# Changes to a nanobody against an Exiguobacterium glutaredoxin family protein

The target surface considered here is a mostly helical patch on a glutaredoxin family protein from Exiguobacterium. It mixes nonpolar phenylalanines and leucines with charged glutamates and lysines.

Target sequence: MKITVYTSENCTFCKLQKEFMLEKGLNYTNVNIYESKEKFDAFKSEDGIGTPLTIVEKDNGEKVKIHGFNLLEIEKQLQLSDNN

The binder is a nanobody (VHH), whose three variable loops are CDR1, CDR2 and CDR3.

Starting sequence: QVQLQESGGGLVQAGGSLRLSCAASGITISTPFLAWYRQTPGKQRERIAIITRRGLTAYVDSVKGRFTISRDDAKNTMYLQMNSLIPEDTAVYYCNLYRSEGGRGTEFWGRGTQVTVSS

Predicted starting complex, target first:
Amino acid sequence: MKITVYTSENCTFCKLQKEFMLEKGLNYTNVNIYESKEKFDAFKSEDGIGTPLTIVEKDNGEKVKIHGFNLLEIEKQLQLSDNN
Amino acid sequence: QVQLQESGGGLVQAGGSLRLSCAASGITISTPFLAWYRQTPGKQRERIAIITRRGLTAYVDSVKGRFTISRDDAKNTMYLQMNSLIPEDTAVYYCNLYRSEGGRGTEFWGRGTQVTVSS
């Protein structure tokens, strides 16, 4: 499972997303969308409108896009609890 | 058993203030995230304020600068100070506690308290 989080500077909800990832012990790639044209283009190719944008690529090839800081959706997609 | 109980709601005139409380029992509020949500009829429940274990706060734009989320660990209680209220703030307000155990997340919800802002 591979997790990418698109972020930007001065994004308060991006800070919350990062704190959540730390609390869960989740490894992820942080992509700051304004560091380069390539990173901004990658964000747009994922239908990026705002930050944070979380992309979860599962081992079976399934890809999920989570717009904004959404604890319930992140938890659900990461399958961190079997029956919760 | 975990219970969350909101209080402090009611009827208030526009421009007024209210302070909501969320008292927790069966669990401490020393959890990664505490939040306030609100819901108006016909709309989905919206998270309006969140506070982390470390005190980082965030608000939706519609309440930023008017509402303040806080926590009092000694009283096991979370608060929402609501200032400069407008009729659009009329909603049922819910407290929410997110607990993480062993990499597993669980949410707890209060029953809600009605806030009505009249012009």

All structures and effects on binding are computed estimates, and none has been tested by experiment. Residues are numbered sequentially along each chain, not by an antibody scheme. Each step changes the working design, the best found so far, and is compared with it. The starting nanobody has no reliable placement on the target.

## Step 1: F33L+E107D

With F33L+E107D, the binder is predicted to bind less readily. CDR1 loses an aromatic ring, and an acidic CDR3 side chain shortens by one carbon. Neither version is placed reliably, so contacts cannot explain the decline, and the changes are dropped.

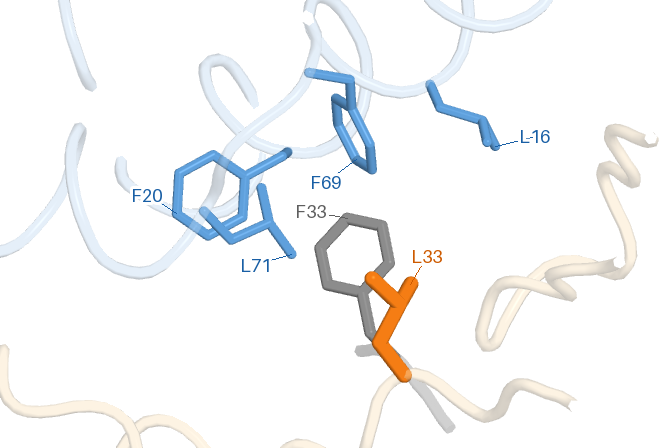
F33L is shown with the old side chain in gray, the new one in orange, and target L16, F20, F69 and L71 in blue. Each close-up shows one of several predicted models, with close polar atoms joined by dashes; the text follows the consensus of the predictions, so the two can differ.

## Step 2: L56M+T106F

Carrying L56M+T106F, the nanobody is expected to bind about as well as the working design. A branched CDR2 leucine becomes a more flexible methionine, and a small polar CDR3 residue becomes aromatic. The binding geometry stays unresolved, and neither change is kept.

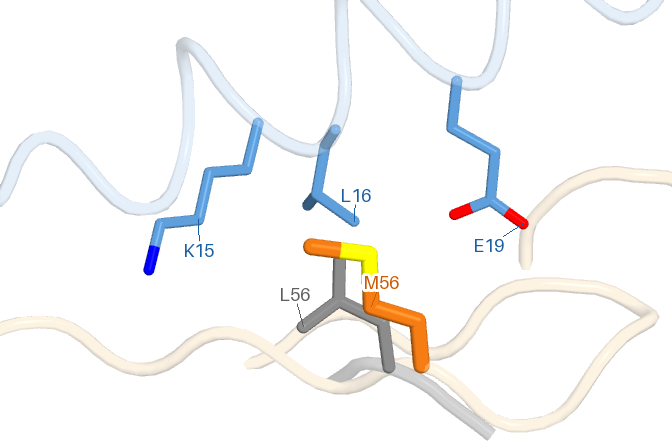
L56M is shown with target K15, L16 and E19.

## Step 3: F33V+G105T

The computed affinity of F33V+G105T declines. Valine offers less nonpolar surface than phenylalanine, and threonine restricts the CDR3 backbone more than glycine. Either could be costly, but there is no dependable complex to consult. The working design stands.

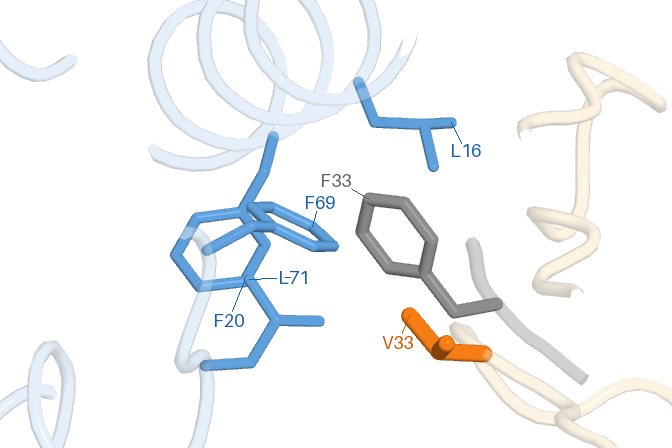
F33V is shown with target L16, F20, F69 and L71.

## Step 4: T52R+L56G

With T52R+L56G, the binder is modeled as engaging the target less readily. CDR2 gains a long, positively charged side chain and loses a hydrophobic one. No trustworthy contacts account for the loss, and the pair is discarded.

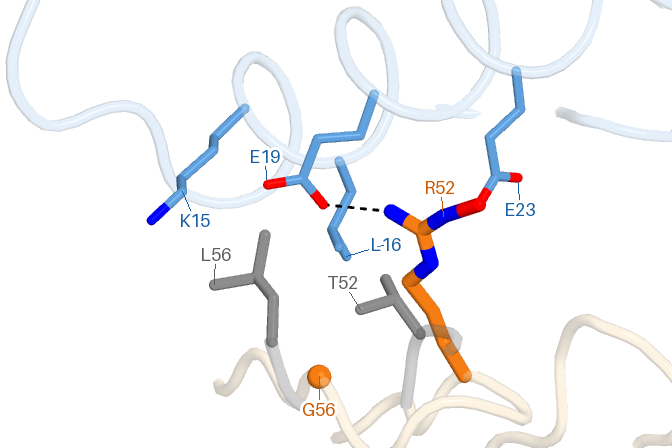
T52R+L56G is shown with target K15, L16, E19 and E23.

## Step 5: F33I+Y98E

F33I+Y98E gives a predicted weaker binder than the working design and is set aside. CDR1 and CDR3 each lose a ring, and CDR3 gains a negative charge. Lost aromatic surface is a plausible cause, although the placement remains uncertain.

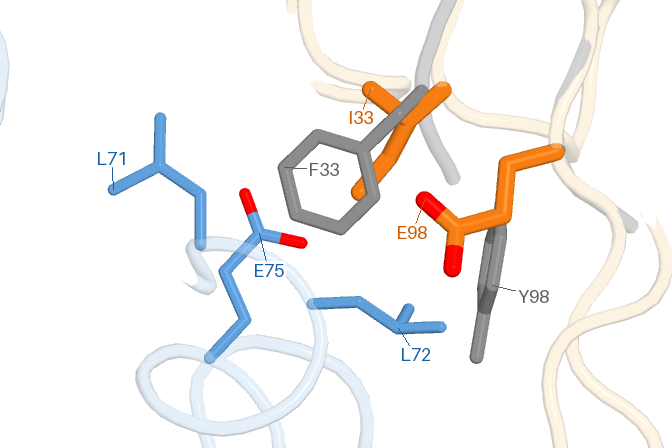
F33I+Y98E is shown with target L71, L72 and E75, with the old binder superimposed on the new pose.

## Step 6: A58G+E107Y

The computed affinity of A58G+E107Y is on par with the working design. CDR2 sheds a methyl group, and CDR3 exchanges a negative charge for a ring. The nanobody still has no settled position, and neither change is retained.

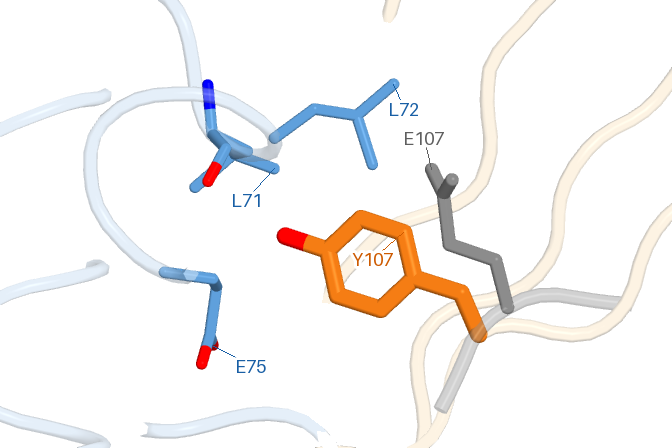
E107Y is shown with target L71, L72 and E75.

## Step 7: F33M+L56F

With F33M+L56F, the binder is expected to bind less readily, and the pair is dropped. Contacts remain undefined. Every nonaromatic replacement of binder F33 so far accompanies a decline, suggesting that the ring matters, though each comes with a second change.

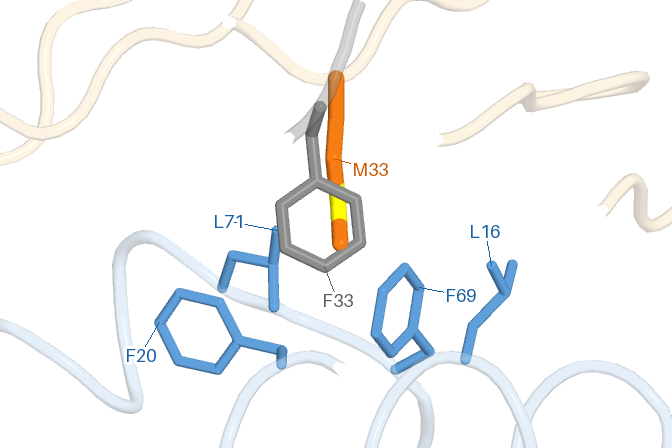
F33M is shown with target L16, F20, F69 and L71.

## Step 8: L56Y+G105L

Carrying L56Y+G105L, the nanobody is predicted to be a weaker binder. Both CDR2 and CDR3 gain bulk, and CDR3 loses a flexible glycine. Without a credible interface the cause is unknown, and the starting sequence remains the working design.

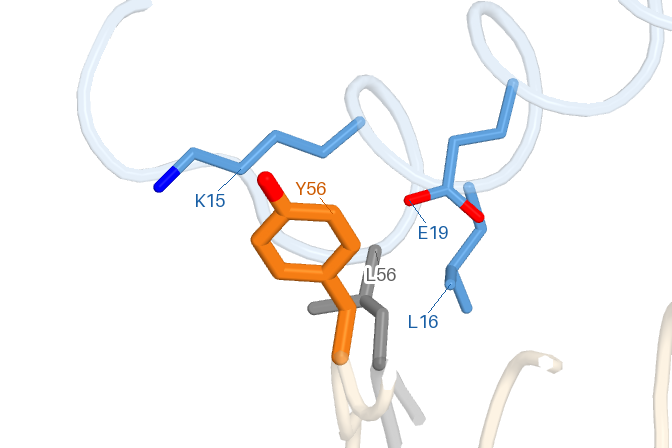
L56Y is shown with target K15, L16 and E19.

## Step 9: T52S+A58G

The computed affinity of T52S+A58G improves greatly, and this variant becomes the working design. Each change removes a methyl group from CDR2, and the previously unplaced nanobody now adopts a well-defined position. Binder S52 hydrogen-bonds to target E19, while G58 lightly contacts target T12, F13 and L16.

A slimmer CDR2 may sit closer to this helix while keeping a hydroxyl for the glutamate. A58G brings no gain alongside E107Y in step 6, which points toward serine or the combination, but neither change is tested alone.

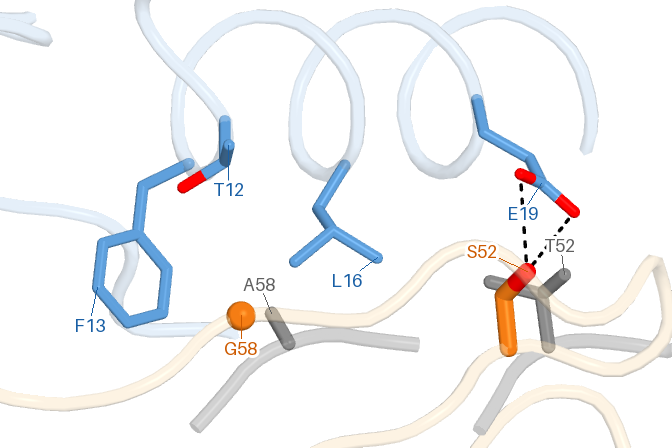
T52S+A58G is shown with target T12, F13, L16 and E19.

## Step 10: F33Y+E101A

With F33Y+E101A, the binder is predicted to bind more readily, and both changes are kept. Tyrosine preserves the phenylalanine's packing against target F20, F69 and L71 and adds a hydrogen bond to target E23. Binder position 101 has no persistent contact before or after.

Elsewhere, binder L56 settles against target E19, and binder R104 loses its hydrogen bond to target Q79. The tyrosine hydroxyl is a likely contributor, although removing a negative charge at 101 could also help.

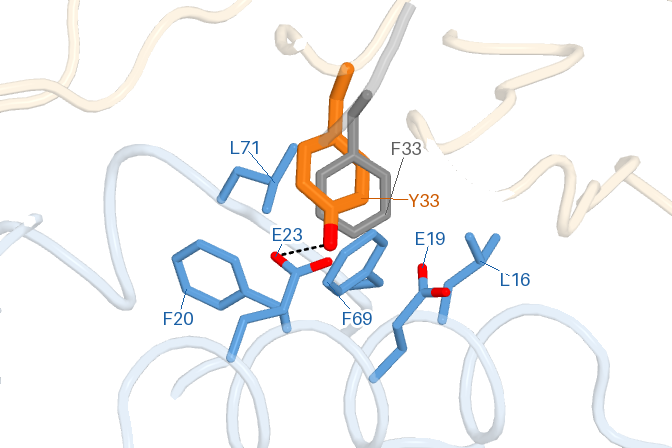
F33Y is shown with target L16, E19, F20, E23, F69 and L71.

## Step 11: Y33L+R54K

Y33L+R54K is expected to yield a weaker binder than the working design. Leucine still reaches target F69 but gives up F20, L71 and the hydrogen bond to E23. Binder K54 rests against target E19 as the arginine does, and adds a salt bridge to E23. That ion pair apparently cannot make up for the missing ring, and both changes are rejected.

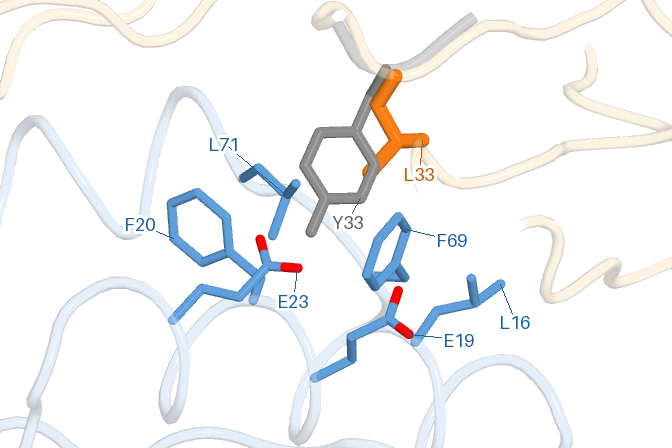
Y33L is shown with target L16, E19, F20, E23, F69 and L71.

## Step 12: Y59V+A101N+G103R

The modeled affinity of Y59V+A101N+G103R roughly matches the working design. Binder Y59 grazes target T12 and F13, whereas valine grazes only F13, and position 101 still makes no lasting contact. At 103, glycine's faint contact with target E75 and Q79 gives way to a hydrogen bond from arginine to the target K24 backbone. These exchanges may be minor or may cancel, and none is carried forward.

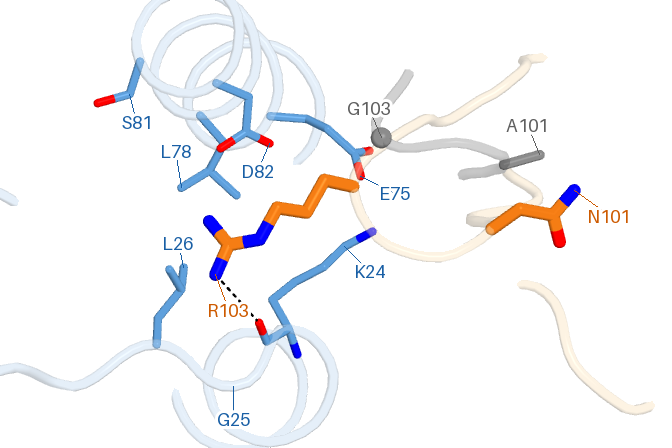
A101N+G103R is shown with target residues including K24, G25, L26 and E75.

## Step 13: Y33M+R53Y

With Y33M+R53Y, the binder is predicted to engage the target less readily. Methionine keeps contact with target F20 and L71 but loses F69 and the hydrogen bond to E23. Binder Y53 lies against target E23 without the arginine's salt bridge. Both changes deprive the same carboxylate of a polar partner, which may explain the decline. Neither is kept.

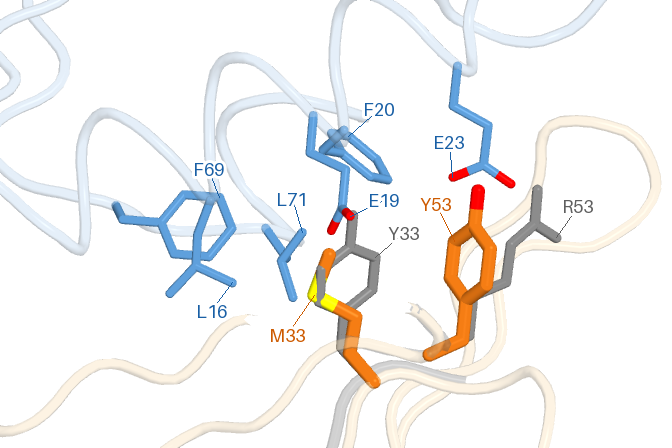
Y33M+R53Y is shown with target L16, E19, F20, E23, F69 and L71.

## Step 14: R53V+S100T

Carrying R53V+S100T, the nanobody is modeled as a weaker binder. Valine forfeits the salt bridge to target E23 and only brushes E19. Binder S100 hydrogen-bonds to target K24 and E75, whereas threonine leans on target F20 and bonds to K24 through its own backbone.

CDR3 appears to shift: the backbones of G103 and G105 gain hydrogen bonds to target K24 and E75, respectively, while binder Y98 loses its bond to the target L71 backbone. The gains seem not to cover the losses, and the working design stands.

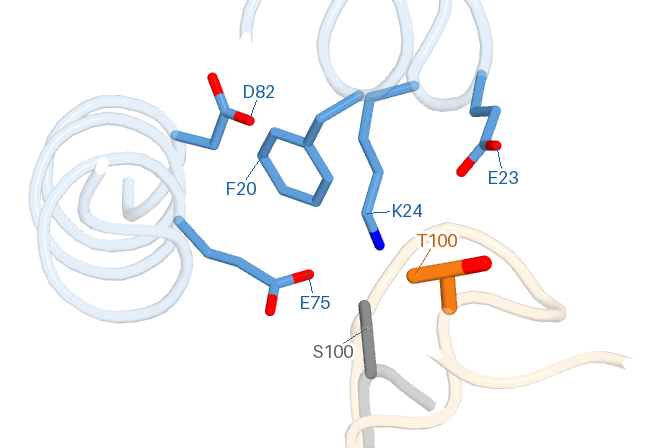
S100T is shown with target F20, E23, K24, E75 and D82.

## Step 15: P32N

The computed affinity of P32N improves on the working design, and the change is adopted. Neither residue contacts the target steadily, and neighboring binder Y33 loses its packing against target F69, so contacts do not explain the gain. Removing proline's backbone constraint may let CDR1 take a more suitable shape.

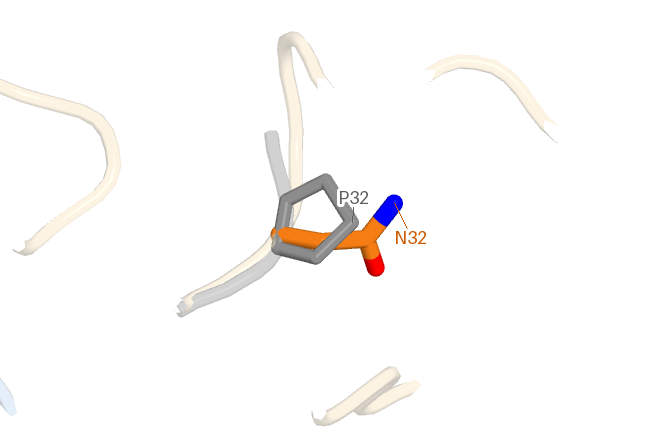
P32N is shown with no target residue near enough to draw.

## Step 16: R53V+G58L

With R53V+G58L, the binder is predicted to bind far less readily, and the pair is discarded. In the working design, R53 lies against target E23 and forms a salt bridge with it, while G58 skims target T12, F13 and L16. The variant can no longer be placed reliably.

R53V also occurs in step 14, where the interface survives and the decline is smaller. This suggests that leucine at 58 crowds the target helix, though the two variants differ elsewhere too.

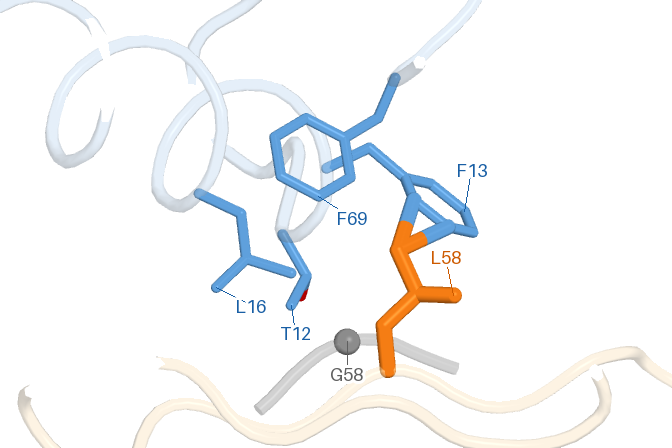
G58L is shown with target T12, F13, L16 and F69.

## Step 17: Y33W+I50L+Y59F

Carrying Y33W+I50L+Y59F, the nanobody is expected to be a stronger binder, and all three changes are kept. Tryptophan retains tyrosine's contacts with target F20, E23 and L71, including the hydrogen bond to E23, and extends to L16, E19 and F69. Its larger ring system offers more surface while still supplying a hydrogen-bond donor.

Binder L50 keeps isoleucine's contacts with target F13 and F69 and adds L16 and L71. Position 59 stays marginal, now brushing target T12 as well as F13, and binder Y98 gains contact with target F20. Fuller coverage of the nonpolar patch probably underlies the gain, but no single change can be credited.

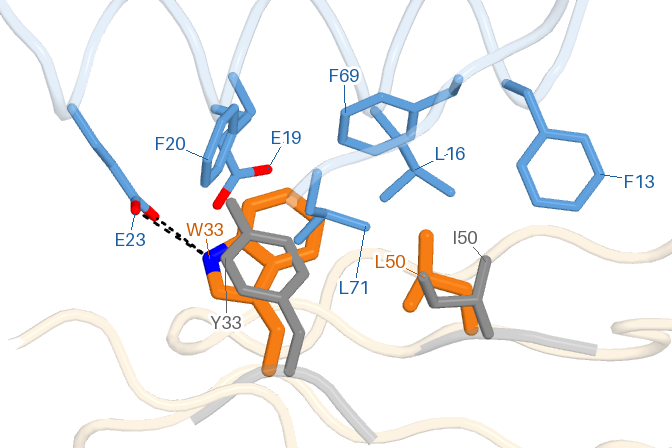
Y33W+I50L is shown with target F13, L16, E19, F20, E23, F69 and L71.

## The design carrying P32N+F33W+I50L+T52S+A58G+Y59F+E101A

The best design overall combines the changes from steps 9, 10, 15 and 17. It is predicted to bind far better than the starting nanobody, and its interface is modeled with confidence.

Final sequence: QVQLQESGGGLVQAGGSLRLSCAASGITISTNWLAWYRQTPGKQRERIALISRRGLTGFVDSVKGRFTISRDDAKNTMYLQMNSLIPEDTAVYYCNLYRSAGGRGTEFWGRGTQVTVSS

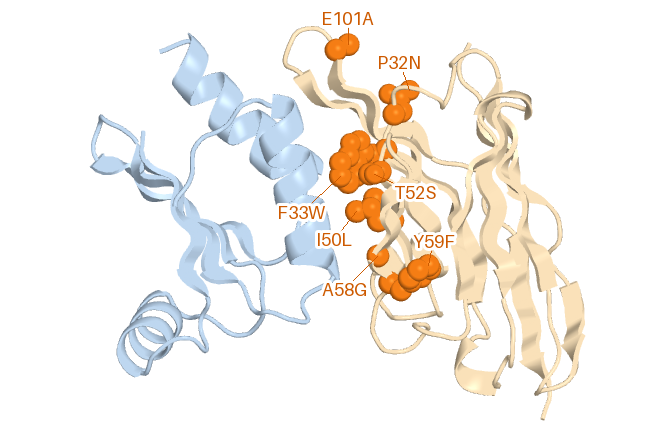
The final complex is shown with the target in pale blue, the binder in pale orange, and side chains that differ from the start as orange spheres.

## What this target asks of a binder

The predictions favor a hydrophobic center over target F13, L16, F20, F69 and L71, supplied largely by binder W33 and L50. Position 33 does best with a large aromatic side chain that can also donate a hydrogen bond to target E23. Binder Y98 extends the packing across target F20, L71 and L72 and hydrogen-bonds to E75 and the L71 backbone, while binder L56 covers target K15, L16 and E19.

Around that center, the models favor matched polar partners: binder S52 for target E19, a positively charged R53 for target E23, and S100 for target K24 and E75. Framework R47 adds a hydrogen bond to the target F69 backbone. Glycine is favored at binder position 58, where room appears limited, and asparagine is preferred to proline at 32 despite making no steady contact.

The predictions argue against nonaromatic residues at binder position 33, against giving up R53, and against bulky side chains at 52 or 58. Each of these warnings rests on combined changes, with the most repeated support at positions 33 and 53.